Reshaping a nanobody against a MafI family immunity protein

The starting design is a 118-residue nanobody set against a MafI family immunity protein from Enterobacteriaceae. Nothing here comes from a binding experiment: every structure and effect is predicted.

Target sequence: MREGIKTFGARFAGRVNAEKLRFAIEYVDFGESGLAFETICDYIVEEDAPISEEEYRLAVEIFNDYGGKWGGFSIEHMKALIVKEGGSAL

Starting nanobody: QVQLVESGGGLVQPGGSLRLSCAASGFTFSTYSFNWYRQVPGQGLEWVTSIGRKGSTFYADSVKGRFTVSRDNPKSTVSLQMNSLKPEDTGVYYCMARTFLLYYIEHWGQGTQVTVSS

Predicted complex (target, then binder):
């Protein structure tokens, strides 16, 4: 899970402010993996960053592994950010 | 009544430029993000670019450096400046507005034809 969250977060370096993203990813190293994941998702939603279906599925897997008790609002909103076919929005 | 109306399409030679416009009405423009998609002959619908509620912009790799998306909230318009056009850019360009403020809503325009040919 720790490396999964870091790998997930690193994918967004070109779509989300890189410095904010780096700070959020560092929470993993302090045992705050849930906060790290939630913060990354909030940044994606705040910027309306486009995501792939694969990125969405990865986020859902991480959310479920994390124990999914926090509302899930950002996860539901992220579904609306999925883009399809053609370009590599990633 | 919700409307998205694209304009600015046309026939242009390779290397030329076009500026597409998407005029929106019937909803609160500032609470929506906007996307340009294109239907390319022989291919499916392809995402081209997005602009977020706060103005962040995102581009498909095939158009980065050539296309620029912008929004004018007071005028309820989204624009797509297309430079260095290639025959591969030929297609019907659609403006799409979406939000998840209360629940997922998306609105689509009718499209405008862009043809890049010698």
């Amino acid at each position: 899970m720790r490396e999964g969250i870091k790998t997930f977060g690193a994918r967004f370096a070109g779509r989300v402010n890189a410095e904010k993203l780096r700070f959020a990813i560092e929470y993993v190293d302090f045992g705050e993996s849930g906060l790290a994941f939630e913060t990354i998702c909030d940044y994606i939603v705040e910027e309306d960053a486009p995501i792939s279906e694969e990125e969405y599925r990865l986020a859902v897997e991480i959310f479920n592994d994390y124990g999914g008790k926090w509302g899930g609002f950002s996860i539901e909103h992220m579904k609306a950010l999925i883009v399809k076919e053609g370009g590599s929005a990633l | 009544q919700v409307q998205l109306v694209e304009s600015g399409g046309g026939l242009v030679q390779p290397g030329g430029s076009l500026r597409l416009s998407c005029a929106a009405s019937g909803f609160t423009f500032s609470t929506y993000s906007f996307n340009w998609y294109r239907q390319v002959p022989g291919q499916g619908l392809e995402w081209v670019t997005s602009i977020g509620r706060k103005g962040s912009t995102f581009y498909a790799d095939s158009v980065k450096g050539r296309f620029t998306v912008s929004r004018d909230n007071p005028k309820s318009t989204v624009s797509l400046q297309m430079n260095s056009l290639k025959p591969e850019d030929t297609g019907v360009y659609y403006c799409m507005a979406r939000t998840f403020l209360l629940y997922y809503i998306e609105h689509w325009g009718q499209g405008t034809q862009v043809t890049v040919s010698s």

Residues are numbered sequentially along each chain, with no antibody scheme. The nanobody's CDR2 loop, helped by CDR1, lies over an acidic stretch of the target, Glu46, Glu47 and Asp48, where a helix runs into a loop. CDR3 rests on another target helix, around Glu76 to Ala80, and the nanobody's framework Trp47 covers the target's Pro50 and Val83. Each mutant carries one replacement and is compared with the incumbent, the best design so far.

Binding-wise, the Phe100Val mutant is predicted to be badly impaired. In CDR3, Phe100 lays its ring against the target's Glu76 and His77, whereas the valine version finds no reliable pose. Valine is probably too short to cover that helical surface.

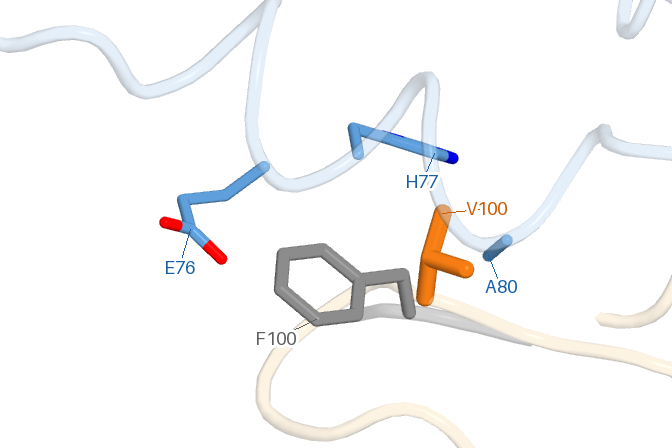
Phe100Val is overlaid on the incumbent's pose near the target's Glu76 and His77, with the old side chain gray, the new one orange and target residues blue. In every panel, a dashed line is a polar contact in that particular model; the text counts only contacts that most of the models share.

In the Gly52Lys mutant, the modelled interaction is greatly weakened. Gly52, in CDR2, only grazes the target's Glu47 and Asp48, and with lysine there is no convincing complex. A positive charge looks attractive beside two acids, but there may be little room for a side chain.

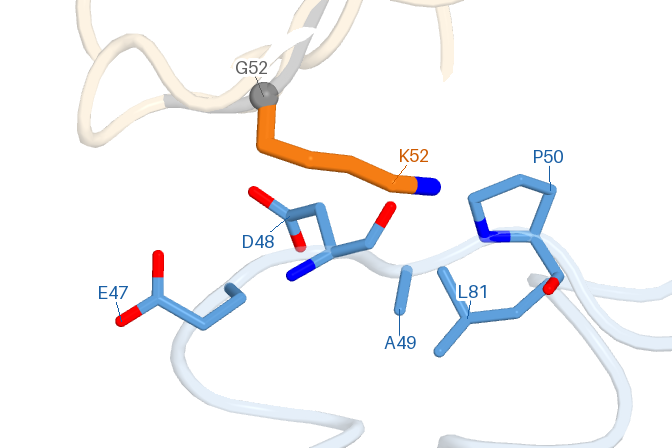
Gly52Lys is overlaid on the incumbent's pose beside the target's Glu47 and Asp48.

Arg98Ile seems to enhance predicted affinity. The CDR3 arginine hydrogen-bonds to the backbone of the target's Ala80 and leans on Leu81, while isoleucine merely brushes Ala80. The contacts alone don't explain the gain, though a compact nonpolar group may suit these nonpolar neighbors better than a flexible, charged one. This mutant becomes the incumbent.

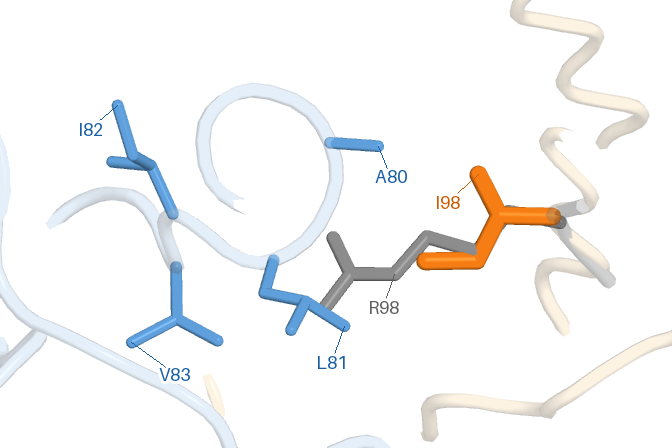
Arg98Ile is shown beside the target's Ala80 and Leu81.

With Ser33Tyr in place, the target is predicted to be engaged far worse than by the incumbent. The small CDR1 serine sits against the target's Asp48, and the tyrosine mutant has no dependable pose. The ring likely crowds that aspartate and its surroundings.

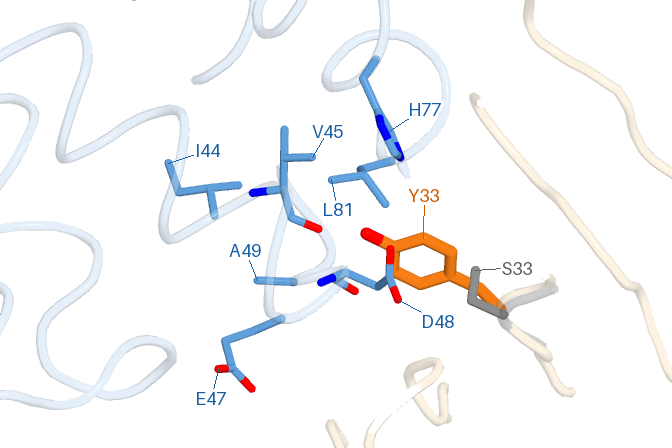
Ser33Tyr is overlaid on the incumbent's pose near the target's Val45, Asp48 and His77.

Once Tyr104Val is made, the computed interaction is strengthened. The CDR3 tyrosine rests on the target's Ala80 alone, while valine nestles against both Lys79 and Ala80. A small branched side chain may fit the helix more closely, meeting the hydrocarbon part of the lysine as well. The new incumbent carries both Ile98 and Val104.

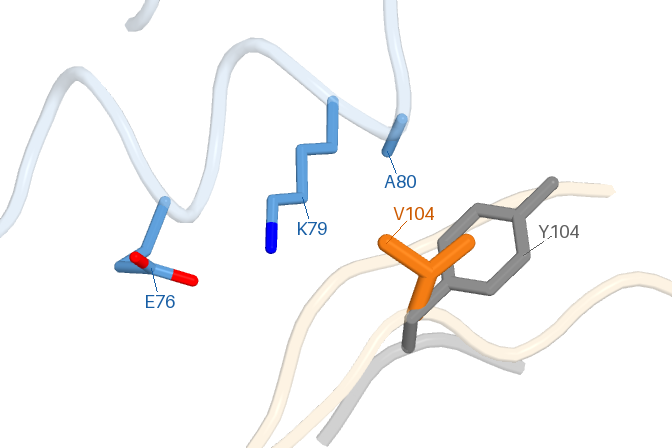
Tyr104Val is shown against the target's Lys79 and Ala80.

What Gly52Asn does, basically, is reduce predicted binding. Where glycine hardly touches, asparagine presses on the target's Glu47 and hydrogen-bonds to its side chain and backbone, and the nanobody's Ser33 gains a hydrogen bond to target Asp48. However, the nanobody's Arg53 loses its hydrogen bond to the backbone of target Val45, along with its backbone hydrogen bond and packing with Asp48. The new bonds apparently cost more than they bring, which again suggests a cramped position.

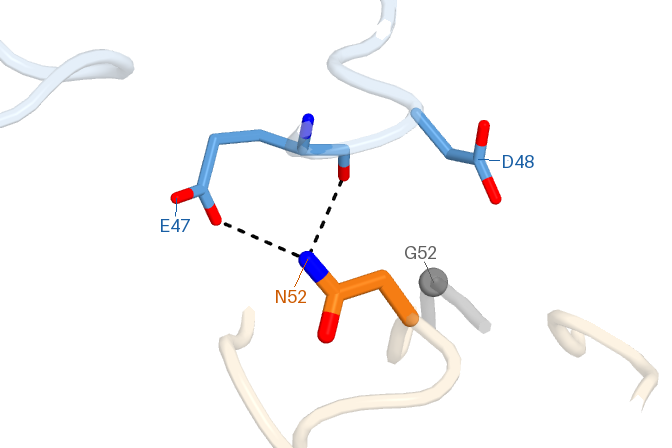
Gly52Asn is shown with the target's Glu47 and Asp48.

The Phe58Leu mutant is severely impaired in predicted binding. Phe58, in CDR2, spreads across the target's Arg15, Asp48, Ala49 and Pro50, and no credible pose emerges with leucine. Flat aromatic rings pack well against proline and arginine, so being hydrophobic is probably not enough here.

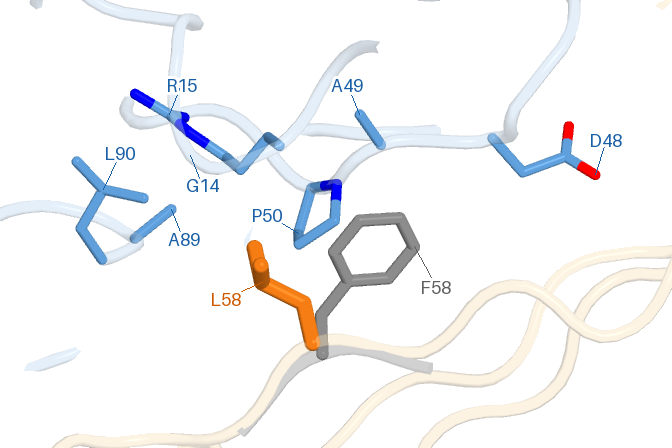
Phe58Leu is overlaid on the incumbent's pose among the target's Arg15, Asp48, Ala49 and Pro50.

In the Ile98Leu mutant, the predicted interaction is weakened. In the current incumbent Ile98 sits against the target's Ala80, and leucine does the same, but the nanobody's Phe100 loses touch with target Glu76. Isoleucine branches closer to the backbone, which may help hold CDR3 in a useful shape.

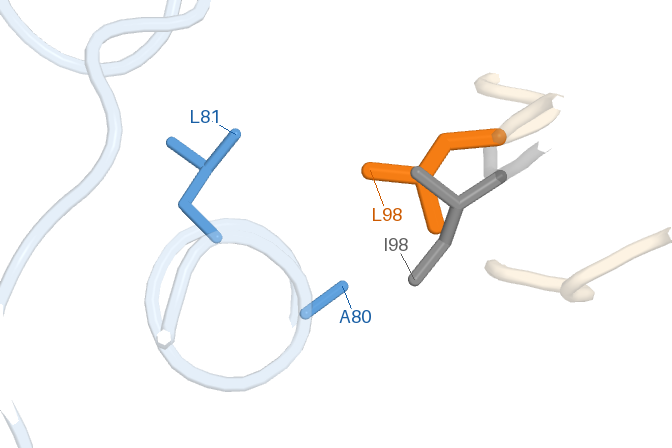
Ile98Leu is shown next to the target's Ala80 and Leu81.

Ser50Asp appears to diminish modelled affinity sharply. The nanobody's Ser50, in CDR2, lightly skims the target's Pro50 and Val83, and the aspartate mutant has no trustworthy pose. Burying a negative charge beside nonpolar residues, near the target's own Asp48, is a plausible cause.

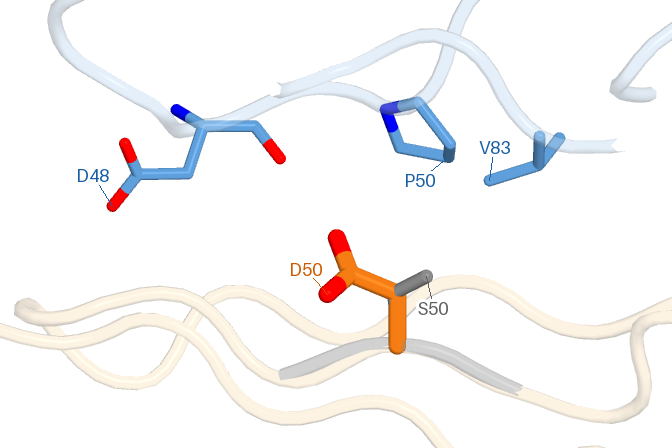
Ser50Asp is overlaid on the incumbent's pose near the target's Asp48, Pro50 and Val83.

With Phe100Arg, predicted engagement is far poorer than the incumbent's. By now the nanobody's Phe100 touches the target's Phe73 as well as Glu76 and His77, while the arginine mutant cannot be placed with confidence. Arginine could in principle pair with the glutamate, but this patch seems to prefer a broad nonpolar ring.

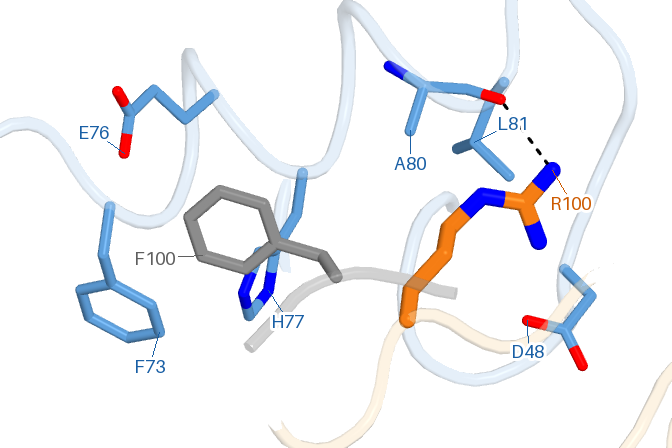
Phe100Arg is shown near the target's Phe73, Glu76 and His77.

Once Arg53Asn is made, the computed interaction is heavily undermined. Arg53, in CDR2, forms a salt bridge with the target's Asp48, lies against it, bonds to it through its own backbone, and also hydrogen-bonds to the backbone of target Val45. The asparagine version yields no reliable complex, presumably because it lacks both the reach and the charge.

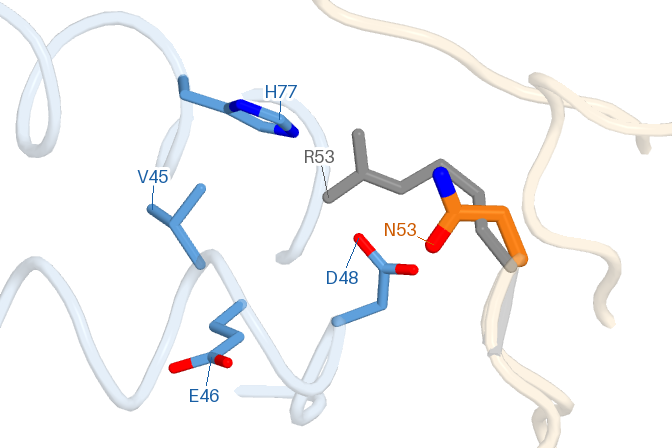
Arg53Asn is overlaid on the incumbent's pose by the target's Val45 and Asp48.

The effect of Phe100Leu is to reduce predicted binding. Leucine keeps the contacts with the target's Glu76 and His77 but misses Phe73, and the nanobody's Trp47 loses a backbone-to-backbone hydrogen bond that the incumbent makes with target Lys84. The loss is milder than with valine or arginine, suggesting that a sizable nonpolar group can partly stand in for the ring.

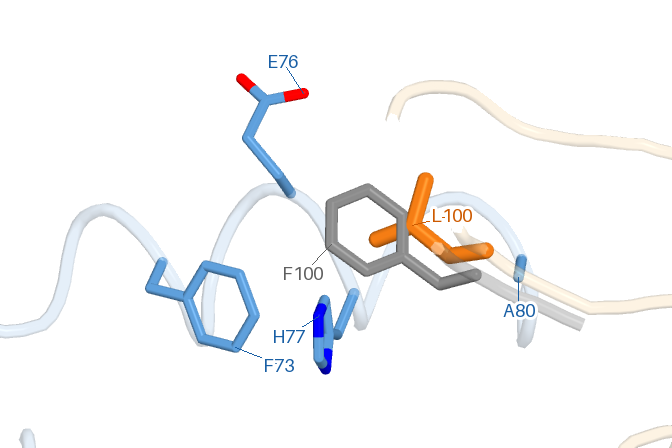
Phe100Leu is shown with the target's Phe73, Glu76 and His77.

As for binding, the Thr99Ala mutant is predicted to be about unchanged. The CDR3 threonine has no consistent contact with the target, and alanine only just reaches target Ala80. This side chain seems to contribute little, and the incumbent keeps its threonine.

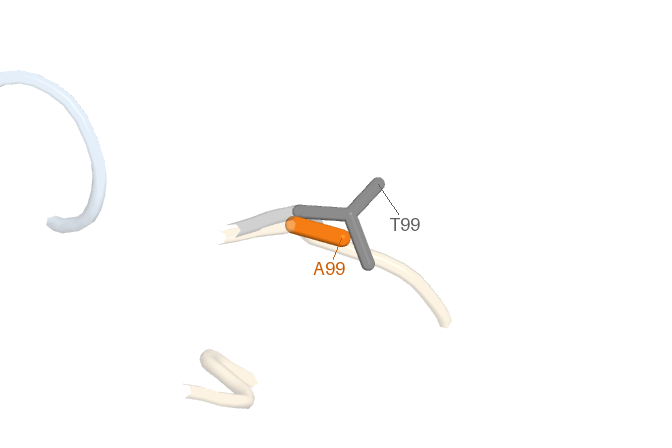
Thr99Ala is shown with no target residue near enough to be drawn.

In the Val104Pro mutant, the modelled interaction is weakened. Proline still meets the target's Ala80 but gives up valine's contact with Lys79, and the nanobody's Phe100 again comes off target Glu76. Smallness alone does not suffice, perhaps because proline constrains the CDR3 backbone and shifts the loop.

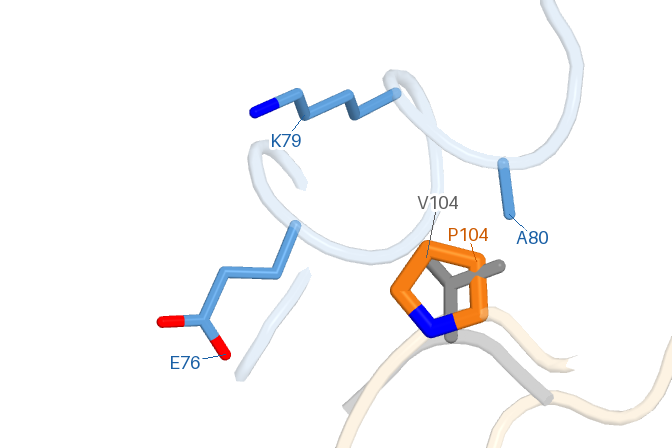
Val104Pro is shown near the target's Glu76, Lys79 and Ala80.

Ser33Tyr, tried now with Val104 present, seems to cut predicted affinity steeply. As before, serine's snug contact with the target's Asp48 gives way to a complex with no dependable pose. The change in CDR3 evidently makes no room for a ring here.

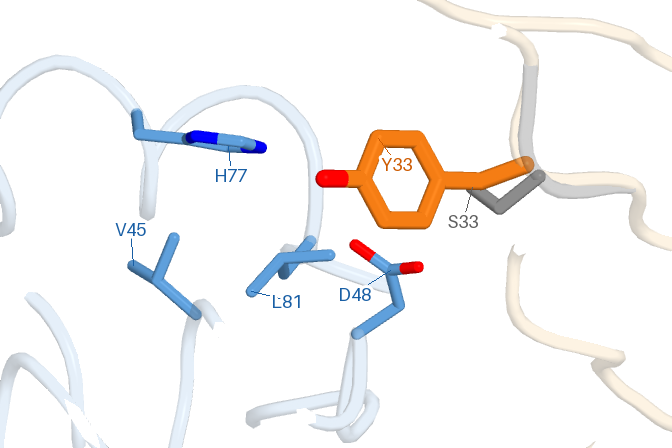
Ser33Tyr is overlaid on the incumbent's pose beside the target's Val45, Asp48, His77 and Leu81.

With Ser56Lys in place, the target is expected to be engaged much worse than by the incumbent. Ser56, in CDR2, hydrogen-bonds to the target's Glu47, and the lysine mutant has no convincing pose. Lysine may overshoot a partner that serine reaches neatly, while bringing its charge near the target's Arg15.

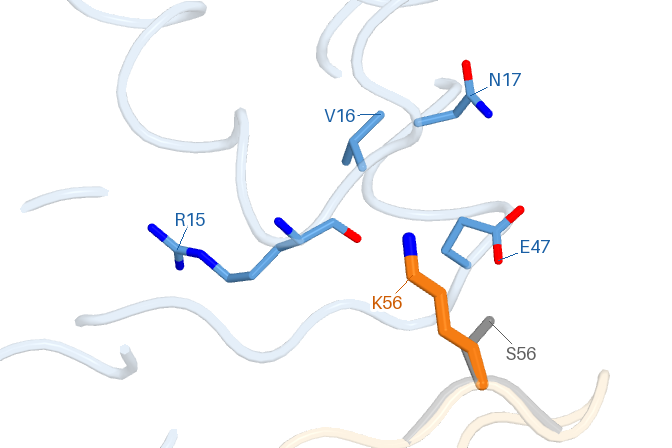
Ser56Lys is overlaid on the incumbent's pose near the target's Arg15 and Glu47.

The best design overall carries two CDR3 replacements, Arg98Ile and Tyr104Val. It is predicted to bind far better than the starting nanobody, although its modelled interface is only moderately confident.

Final nanobody: QVQLVESGGGLVQPGGSLRLSCAASGFTFSTYSFNWYRQVPGQGLEWVTSIGRKGSTFYADSVKGRFTVSRDNPKSTVSLQMNSLKPEDTGVYYCMAITFLLYVIEHWGQGTQVTVSS

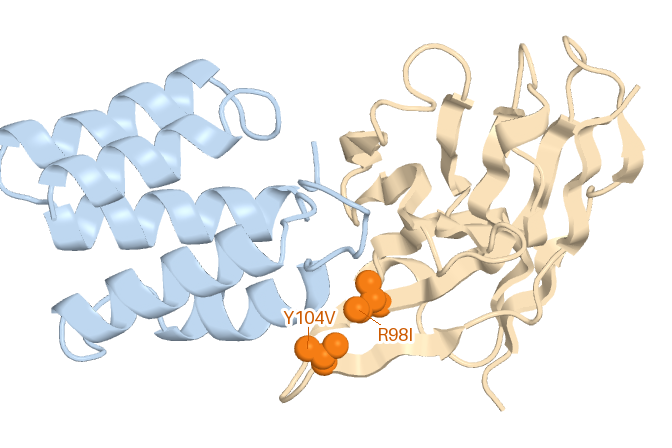
The whole final complex has the target in pale blue, the nanobody in pale orange and the side chains that differ from the start as orange spheres.

Against this target, the predictions favor a binder that holds two patches. At the acidic stretch, they favor a long, positive Arg53 for the target's Asp48 and Val45 backbone, a short polar Ser56 for target Glu47, and an aromatic Phe58 over target Arg15 and Pro50. The nanobody's Lys54 pairs with target Glu46, and its Trp47 lines the target's Pro50 and Val83 to Glu85, though neither was varied. On the target helix from Phe73 to Ala80, they favor the ring of Phe100 together with nonpolar side chains that branch near the backbone, Ile98 and Val104.

The predictions argue against bulk at the nanobody's Ser33 and Gly52, a negative charge at its position 50, proline at 104, and giving up the rings at 58 or 100. They also discourage adding positive charge just because a target acid is nearby, since that fares badly at nanobody positions 52, 56 and 100.